The target is a glycosyltransferase family 4 protein from an unclassified Moorena.

Target sequence: MFSIPLVILVPSAYGRMLLRLANTVKERSDIHLQIFAAGNDWPLEKVKEMTEAGIYKGFKPFEQLKSDFQQADAFLTVMSFEKAEEPFMKTSFTTKWLDYVPYGKPVFVWAPDYSTAYQFAHQHRAGIAVSEDDPVALVKAMIDAASNLETWQAACGGARKAAETVLNAEKIHTLFVDRVNHVCRQSQDTPNIDDLKELAR

Starting minibinder sequence: SEAKEILERALVDFKMDFLFFMANLDPDEYPEQAKAFRLKIDKLVERAEAVGDEDLEARVRFLREKADSYLDAVERALNS

Computed backbone of the complex, before any changes:
Amino acid sequence: MFSIPLVILVPSAYGRMLLRLANTVKERSDIHLQIFAAGNDWPLEKVKEMTEAGIYKGFKPFEQLKSDFQQADAFLTVMSFEKAEEPFMKTSFTTKWLDYVPYGKPVFVWAPDYSTAYQFAHQHRAGIAVSEDDPVALVKAMIDAASNLETWQAACGGARKAAETVLNAEKIHTLFVDRVNHVCRQSQDTPNIDDLKELAR
Amino acid sequence: SEAKEILERALVDFKMDFLFFMANLDPDEYPEQAKAFRLKIDKLVERAEAVGDEDLEARVRFLREKADSYLDAVERALNS
Repeated sequence: MFSIPLVILVPSAYGRMLLRLANTVKERSDIHLQIFAAGNDWPLEKVKEMTEAGIYKGFKPFEQLKSDFQQADAFLTVMSFEKAEEPFMKTSFTTKWLDYVPYGKPVFVWAPDYSTAYQFAHQHRAGIAVSEDDPVALVKAMIDAASNLETWQAACGGARKAAETVLNAEKIHTLFVDRVNHVCRQSQDTPNIDDLKELAR
Repeated sequence: SEAKEILERALVDFKMDFLFFMANLDPDEYPEQAKAFRLKIDKLVERAEAVGDEDLEARVRFLREKADSYLDAVERALNS
């Protein structure tokens, strides 16, 4: 049985995506989806239905999610397939990568292929990405990975490597400072490094 | 409050997205991406105003000021 906690904070263009996924898995015994979200645009009867099914968990402050993450088998992050959201999906890296990868478990990504999450998972082999706007395709990818030890272990390894390298918080901060200074060094208007550190704080 | 905690998390998300954007800055894509970030932070200010928490509103306005400052500095450098 999988336990895949999702942390979704409002407003969510993802509400319809997650409801479609929840409907797809609610009768399954091999996937247990857990959605930790502060809000959604679901009808009230669907919220009640998914709460009773153990799928909709509601809002939980991040510090209270650590035990749920430790008990989960895998994680899921989603990005919108809506055309109007495309500019935001190309610039939203999402902190879920940083939240998930330290646990060294597979990260599933359900997102358009132009999105940052899809590109990152593919480029760094940091997760298992599905670019079909079809929850059945996502579920198939989860089952296939769970049924193949080599695939599962590779996804775990990718998450751990990403946590140690490209997603290391201190390295990200250092790269941010170095990159801004590099781009700006031919200008007399280089930002102060202490100001950059304050933003990251 | 629940609304305040949701917005606090959204601020963390914005800060990390912005850091990654600037750390991997691509001069060719910068104008479109910078525009998206300006829209994101403007929306966060609107949300902070709706919540009505004075401290949170001040912090989000400060974040916008700093983010805009960095975006402006890079824009000037790329145009020089």

All structures here are computed rather than measured, so read every effect on binding as a prediction.

## Round 1: Glu5Gln

Glu5 lies in the binder's first helix and has no assignable contacts, since the starting design cannot be placed reliably on the target. What is the likely effect of Glu5Gln?

Prediction: Likely no real change. Removing the charge leaves the placement just as uncertain, and the starting design remains the incumbent.

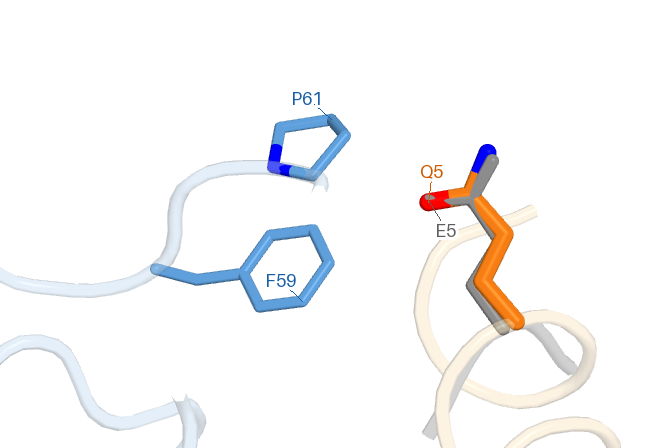
Glu5Gln near target Phe59 and Pro61, with the old side chain gray, the new one orange and target residues blue. Here and below, any dashes link polar atoms that lie close in one sampled model; the text follows the consensus of the predictions, so the two can differ.

## Round 2: Leu19Gln

Binder Leu19, further along helix 1, also has no known partners. Does Leu19Gln improve complementarity with the target?

Prediction: Yes, modelled binding improves greatly, and a defined complex emerges. Gln19 hydrogen-bonds to target His173 and rests against Phe176. Its amide offers a directional interaction that leucine cannot, which may fix the helix in place. This design becomes the incumbent.

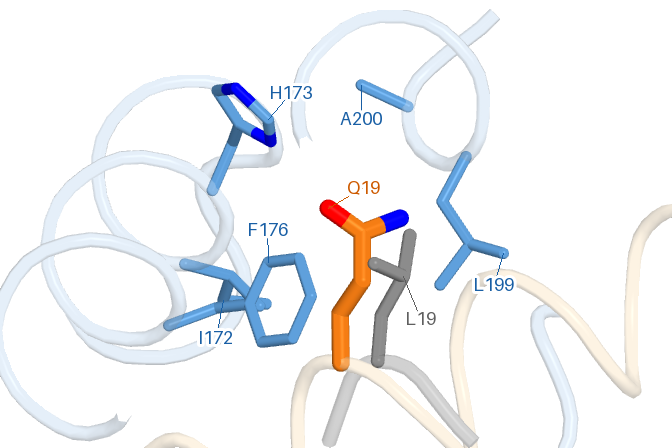
Leu19Gln with target Ile172, His173 and Phe176.

## Round 3: Ala23Ser and Lys66Val

Binder Ala23 in helix 1 sits against target Leu175 and Phe176, while binder Lys66 in helix 3 forms a salt bridge with target Asp195. Would Ala23Ser with Lys66Val likely compromise the binder's hold?

Prediction: Yes, likely severely, and the binder no longer has a dependable position. Serine brings a hydroxyl to a nonpolar patch and valine gives up a charge pair. Either could be responsible, and neither is kept.

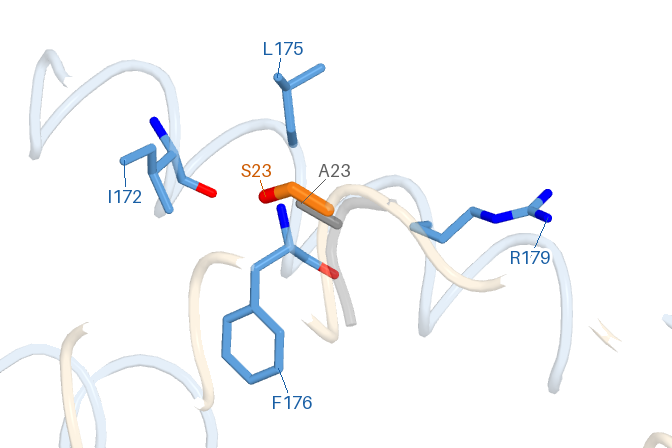
Ala23Ser laid onto the earlier pose, with target Leu175 and Phe176.

## Round 4: Val12Met

Binder Val12 in helix 1 only grazes target Thr95. What is the likely effect of Val12Met?

Prediction: Likely a large loss in binding, with no credible docking arrangement. The longer side chain may not fit, though valine's faint contact does little to explain so large an effect. Val12 stays.

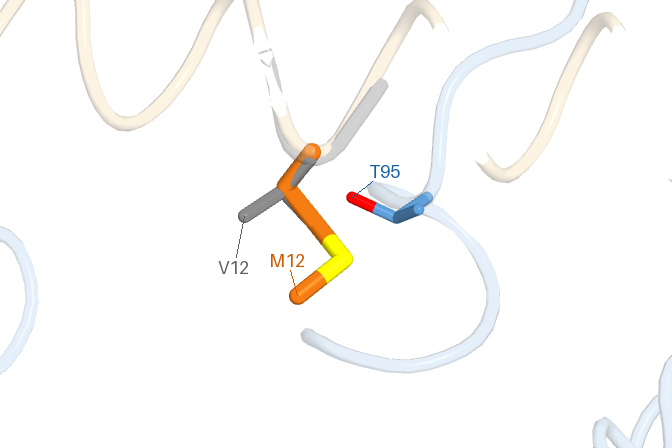
Val12Met laid onto the earlier pose, beside target Thr95.

## Round 5: Arg9Phe

Binder Arg9 in helix 1 hydrogen-bonds to target Thr95 and pairs with Asp99. Does Arg9Phe improve complementarity?

Prediction: No, computed binding worsens sharply. The ring reaches target Leu9 but gives up both polar interactions, and binder Phe20 and Leu78 lose touch with target Ile172 and Val183, respectively. A nonpolar ring probably suits this partly charged surface poorly. The incumbent stands.

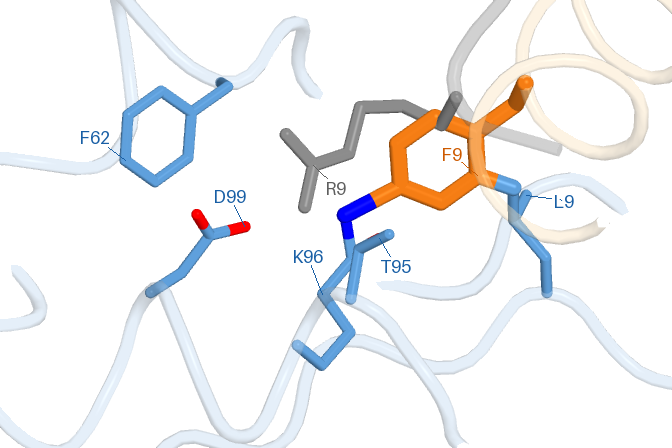
Arg9Phe with target Leu9, Thr95, Lys96 and Asp99.

## Round 6: Pro27Trp

Binder Pro27, in the loop after helix 1, brushes target Arg179. Would Pro27Trp likely compromise the hold?

Prediction: Unlikely; the hold probably stays the same. Tryptophan lies against target Val183, but this added contact seems too peripheral to matter. Proline is retained.

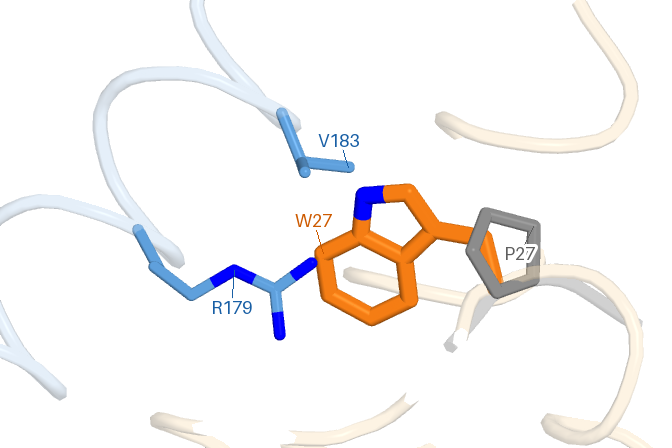
Pro27Trp with target Arg179 and Val183.

## Round 7: Asp13Pro and Lys40Val

Binder Asp13 in helix 1 hydrogen-bonds to target Thr95. Binder Lys40 in helix 2 lies along target Phe88 and hydrogen-bonds to Thr91 and Ser92. What is the likely effect of Asp13Pro with Lys40Val?

Prediction: Likely a large loss in binding, leaving the complex undefined. Neither new side chain can make those hydrogen bonds, and proline may also distort the helix. Their separate effects are unknown, and both are dropped.

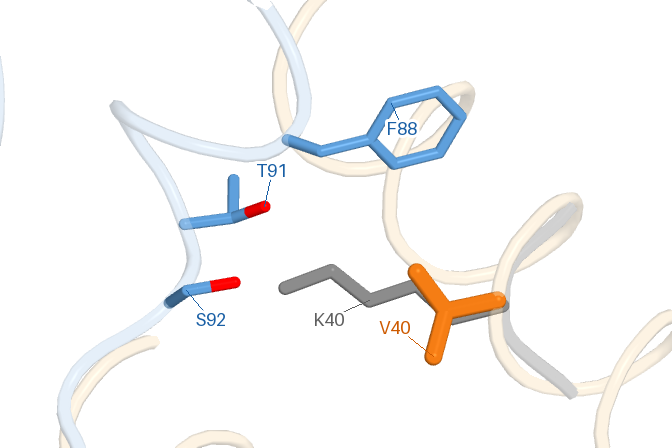
Lys40Val laid onto the earlier pose, with target Phe88, Thr91 and Ser92.

## Round 8: Glu5Tyr and Arg9Asp

In the incumbent, binder Glu5 touches target Phe59, and binder Arg9 engages target Thr95 and Asp99. Does Glu5Tyr with Arg9Asp improve complementarity?

Prediction: Yes, modelled binding improves. Tyr5 spreads over target Leu9, Phe59 and Pro61 and hydrogen-bonds to the backbone of Phe62. Asp9 contacts target Leu9 and forms a salt bridge with Lys96, so this neighborhood offers partners for either charge. Aromatic contact, the new charge pair or both may account for the gain. Both substitutions enter the incumbent.

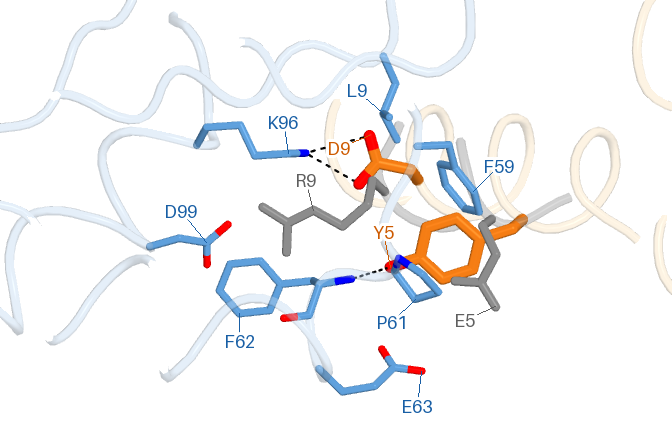
Glu5Tyr and Arg9Asp with target Leu9, Phe59, Pro61, Phe62 and Lys96.

## Round 9: Met22Lys

Binder Met22 in helix 1 nestles against target Phe176 and Val180. Would Met22Lys likely compromise the hold?

Prediction: Yes, likely badly, and the binder's placement becomes unreliable. Lysine is similarly long and flexible, but its charge would probably be costly to bury against these hydrophobic residues. Met22 stays.

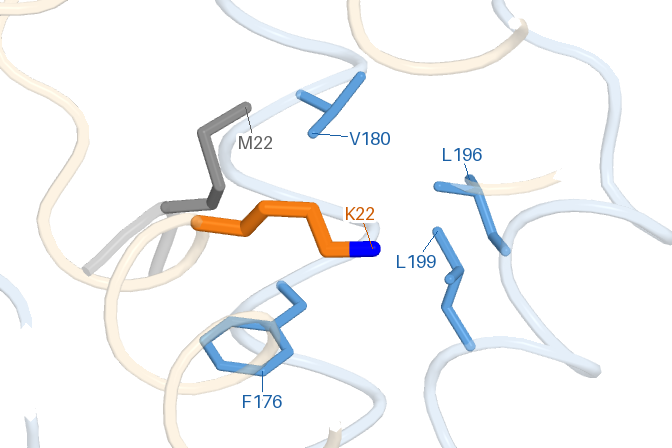
Met22Lys with target Phe176, Val180, Leu196 and Leu199.

## Round 10: Phe18Leu

Binder Phe18 in helix 1 contacts target Phe176 and Leu199. What is the likely effect of Phe18Leu?

Prediction: Likely no real change. Leucine keeps target Leu199 and loses Phe176, while binder Leu25 picks up target Arg179. A smaller hydrophobic residue appears sufficient, but the incumbent keeps Phe18.

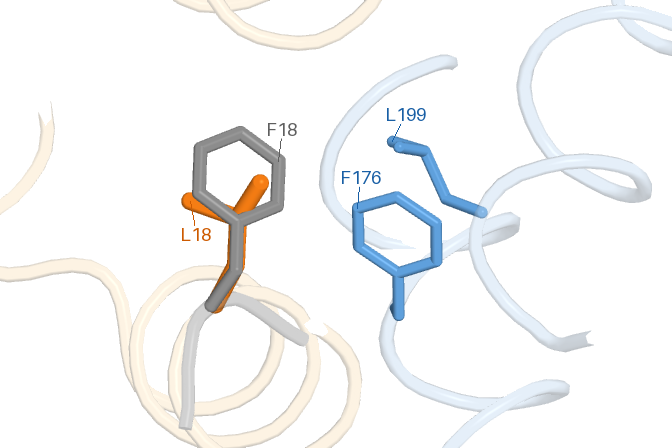
Phe18Leu with target Phe176 and Leu199.

## Round 11: Asp9Glu

Binder Asp9 touches target Leu9 and pairs with Lys96. Does Asp9Glu improve complementarity?

Prediction: No, computed binding is essentially unchanged. Glutamate only skims target Lys96, suggesting that this particular salt bridge is dispensable. Charged residues seem acceptable here, whereas phenylalanine fared poorly. Asp9 remains.

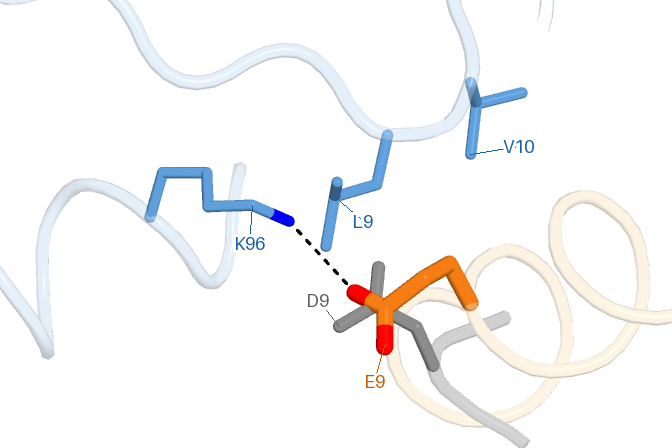
Asp9Glu with target Leu9, Val10 and Lys96.

## Round 12: Asp13Trp and Phe20Ser

In helix 1, binder Asp13 hydrogen-bonds to target Thr95, and binder Phe20 sits among target Phe93, Thr116 and Phe120. Would Asp13Trp with Phe20Ser likely compromise the hold?

Prediction: Yes, likely by a wide margin, with no trustworthy complex remaining. Tryptophan may crowd a polar site, while serine would leave an aromatic patch uncovered. The blame cannot be divided, and the incumbent stands.

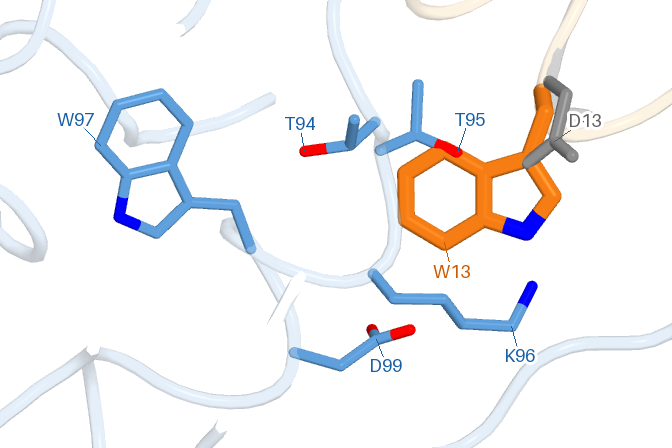
Asp13Trp laid onto the earlier pose, with target Thr94, Thr95 and Lys96.

## Round 13: Tyr70Val

Binder Tyr70 in helix 3 contacts target Phe176, Pro191, Asp195, Leu196 and Leu199, and hydrogen-bonds to the backbone of Asn192 and Leu196. What is the likely effect of Tyr70Val?

Prediction: Likely a gain in binding. Valine touches only target Val180 and Pro191, but binder Val12 and Lys15 now reach target Glu198, the lysine through a salt bridge. Removing the bulky, polar-tipped ring may let the target's C-terminal stretch settle more favorably. Val70 joins the incumbent.

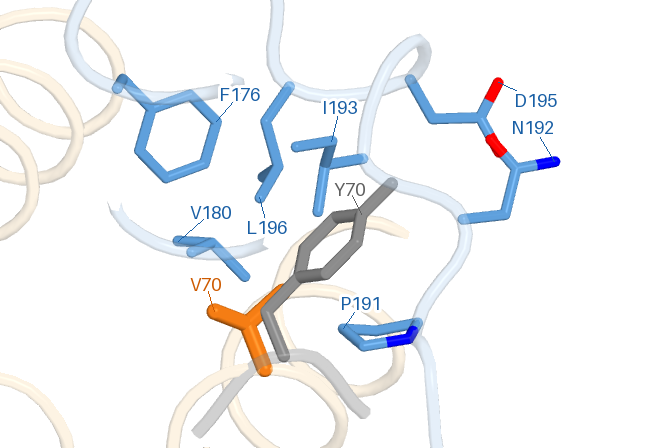
Tyr70Val with target Phe176, Val180, Pro191, Asp195 and Leu196.

## Round 14: Ala73Arg

Binder Ala73 in helix 3 rests on target Pro191. Does Ala73Arg improve complementarity?

Prediction: No, modelled binding stays about the same. Arginine keeps that contact and adds a salt bridge and a backbone hydrogen bond with target Asp189. Elsewhere, helix 1 trades contacts with target Glu198 and Arg201 for others with Leu199, which may offset any benefit. Ala73 is retained.

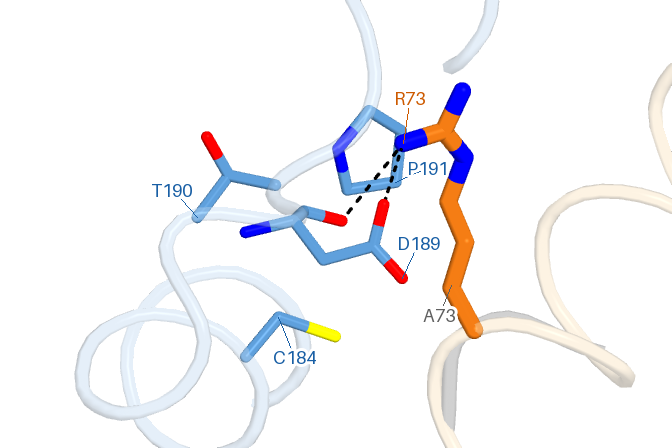
Ala73Arg with target Asp189, Thr190 and Pro191.

## Round 15: Ile6Gln

Binder Ile6, near the start of helix 1, leans on target Ala38. Would Ile6Gln likely compromise the hold?

Prediction: Unlikely; the hold probably stays the same. Glutamine makes only glancing contact with target Ala38 and Gly39, so snug hydrophobic packing seems optional at this edge. The incumbent keeps Ile6.

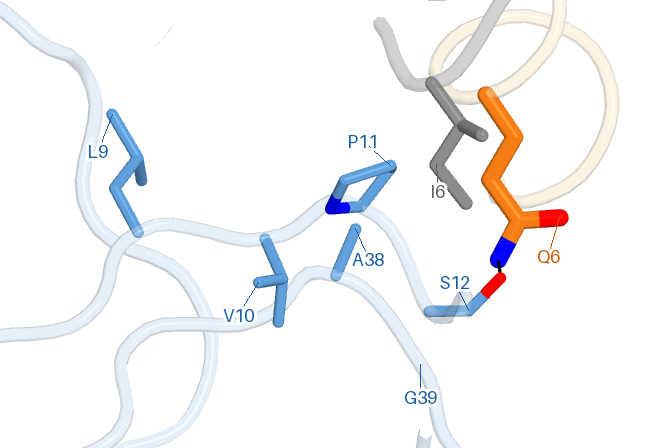
Ile6Gln with target Ala38 and Gly39.

## Round 16: Gln19Leu

Binder Gln19 now lies against target His173 and Phe176, hydrogen-bonding to His173 and the backbone of Leu196. What is the likely effect of Gln19Leu, which restores the starting residue?

Prediction: Likely a loss in binding. Leucine fits against target His173, Phe176, Leu199 and Ala200, but its side chain cannot hydrogen-bond. Together with round 2, this suggests that the amide is worth more than extra nonpolar contact. Gln19 stays.

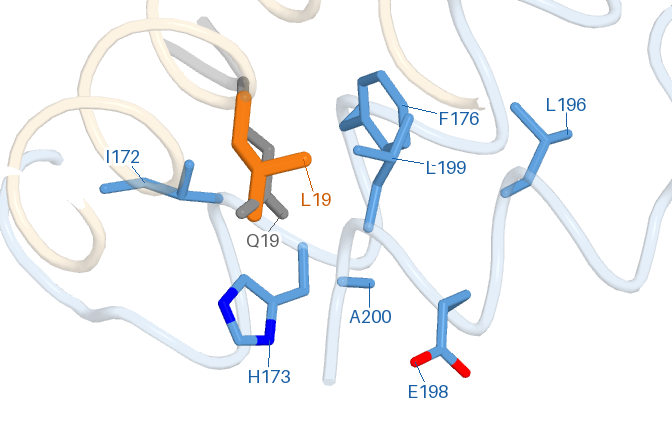
Gln19Leu with target His173, Phe176, Leu196, Leu199 and Ala200.

## Round 17: Phe18Arg

Binder Phe18 now sits against target Phe176 and Leu196. Does Phe18Arg improve complementarity?

Prediction: No, computed binding becomes much worse, and the binder finds no settled position. Since leucine is tolerated, the trouble is probably a charge among hydrophobic neighbors rather than the missing ring. Phe18 remains.

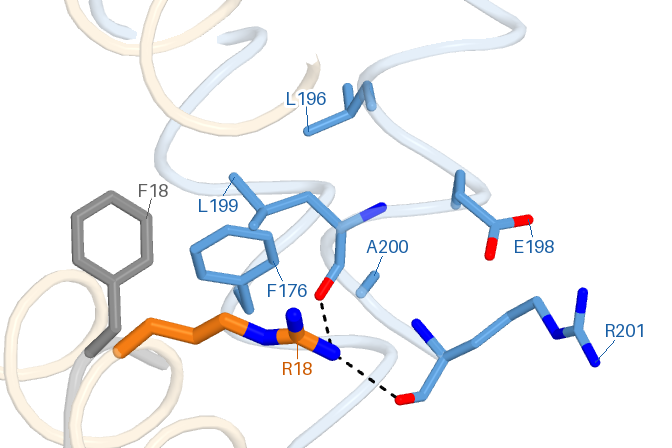
Phe18Arg with target Phe176, Leu196 and Leu199.

## Round 18: Val70Met

Binder Val70 touches target Val180 and Pro191. Would Val70Met likely compromise the hold?

Prediction: Unlikely; the hold probably stays the same. Methionine keeps both contacts and extends to target Phe176, Asp195, Leu196 and Leu199, while helix 1 lets go of target Glu198. Those Glu198 contacts therefore seem an incomplete explanation for round 13. The site may simply prefer an aliphatic side chain to tyrosine. Val70 is retained.

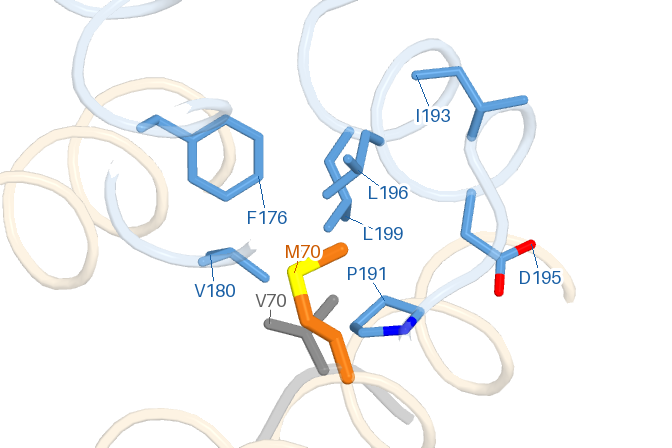
Val70Met with target Phe176, Val180, Pro191, Leu196 and Leu199.

## The resulting design

The best design is the incumbent from round 13, carrying Glu5Tyr, Arg9Asp, Leu19Gln and Tyr70Val. It is predicted to bind far better than the starting design, through a confidently modelled interface.

Final sequence: SEAKYILEDALVDFKMDFQFFMANLDPDEYPEQAKAFRLKIDKLVERAEAVGDEDLEARVRFLREKADSVLDAVERALNS

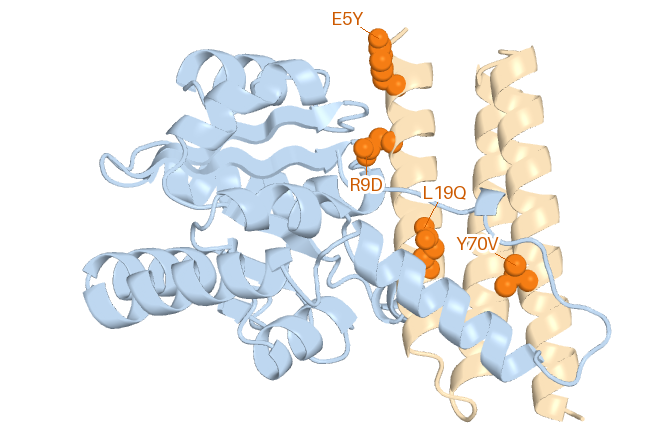
The final complex, with the target pale blue, the binder pale orange and side chains that differ from the start as orange spheres.

## What the target wants

The predictions favor a binder whose first helix covers the hydrophobic surface around target Phe176 while hydrogen-bonding to nearby His173. Glutamine at binder position 19 has the strongest support, as it is preferred over leucine in both directions of substitution. Its neighbors should be nonpolar: phenylalanine or leucine at 18 and methionine at 22. A positive charge at either position is strongly disfavored.

Elsewhere on the binder, the predictions favor valine or methionine over tyrosine at 70, facing target Val180 and Pro191, and valine over methionine at 12. Tyr5, against target Phe59, and Asp9, near target Lys96, help as a pair. Glutamate also serves at 9, but phenylalanine is best avoided.

Binder Asp13 and Lys40 supply hydrogen bonds to the target's Thr91 to Thr95 stretch, Phe20 and Ala23 cover nonpolar patches, and Lys66 lies against target Asp195. All are worth preserving, although the evidence comes only from paired substitutions. Binder positions 6, 27 and 73 tolerate the changes tried without benefit. Across this interface, matching each side chain's chemistry to its surroundings appears to matter more than adding contacts.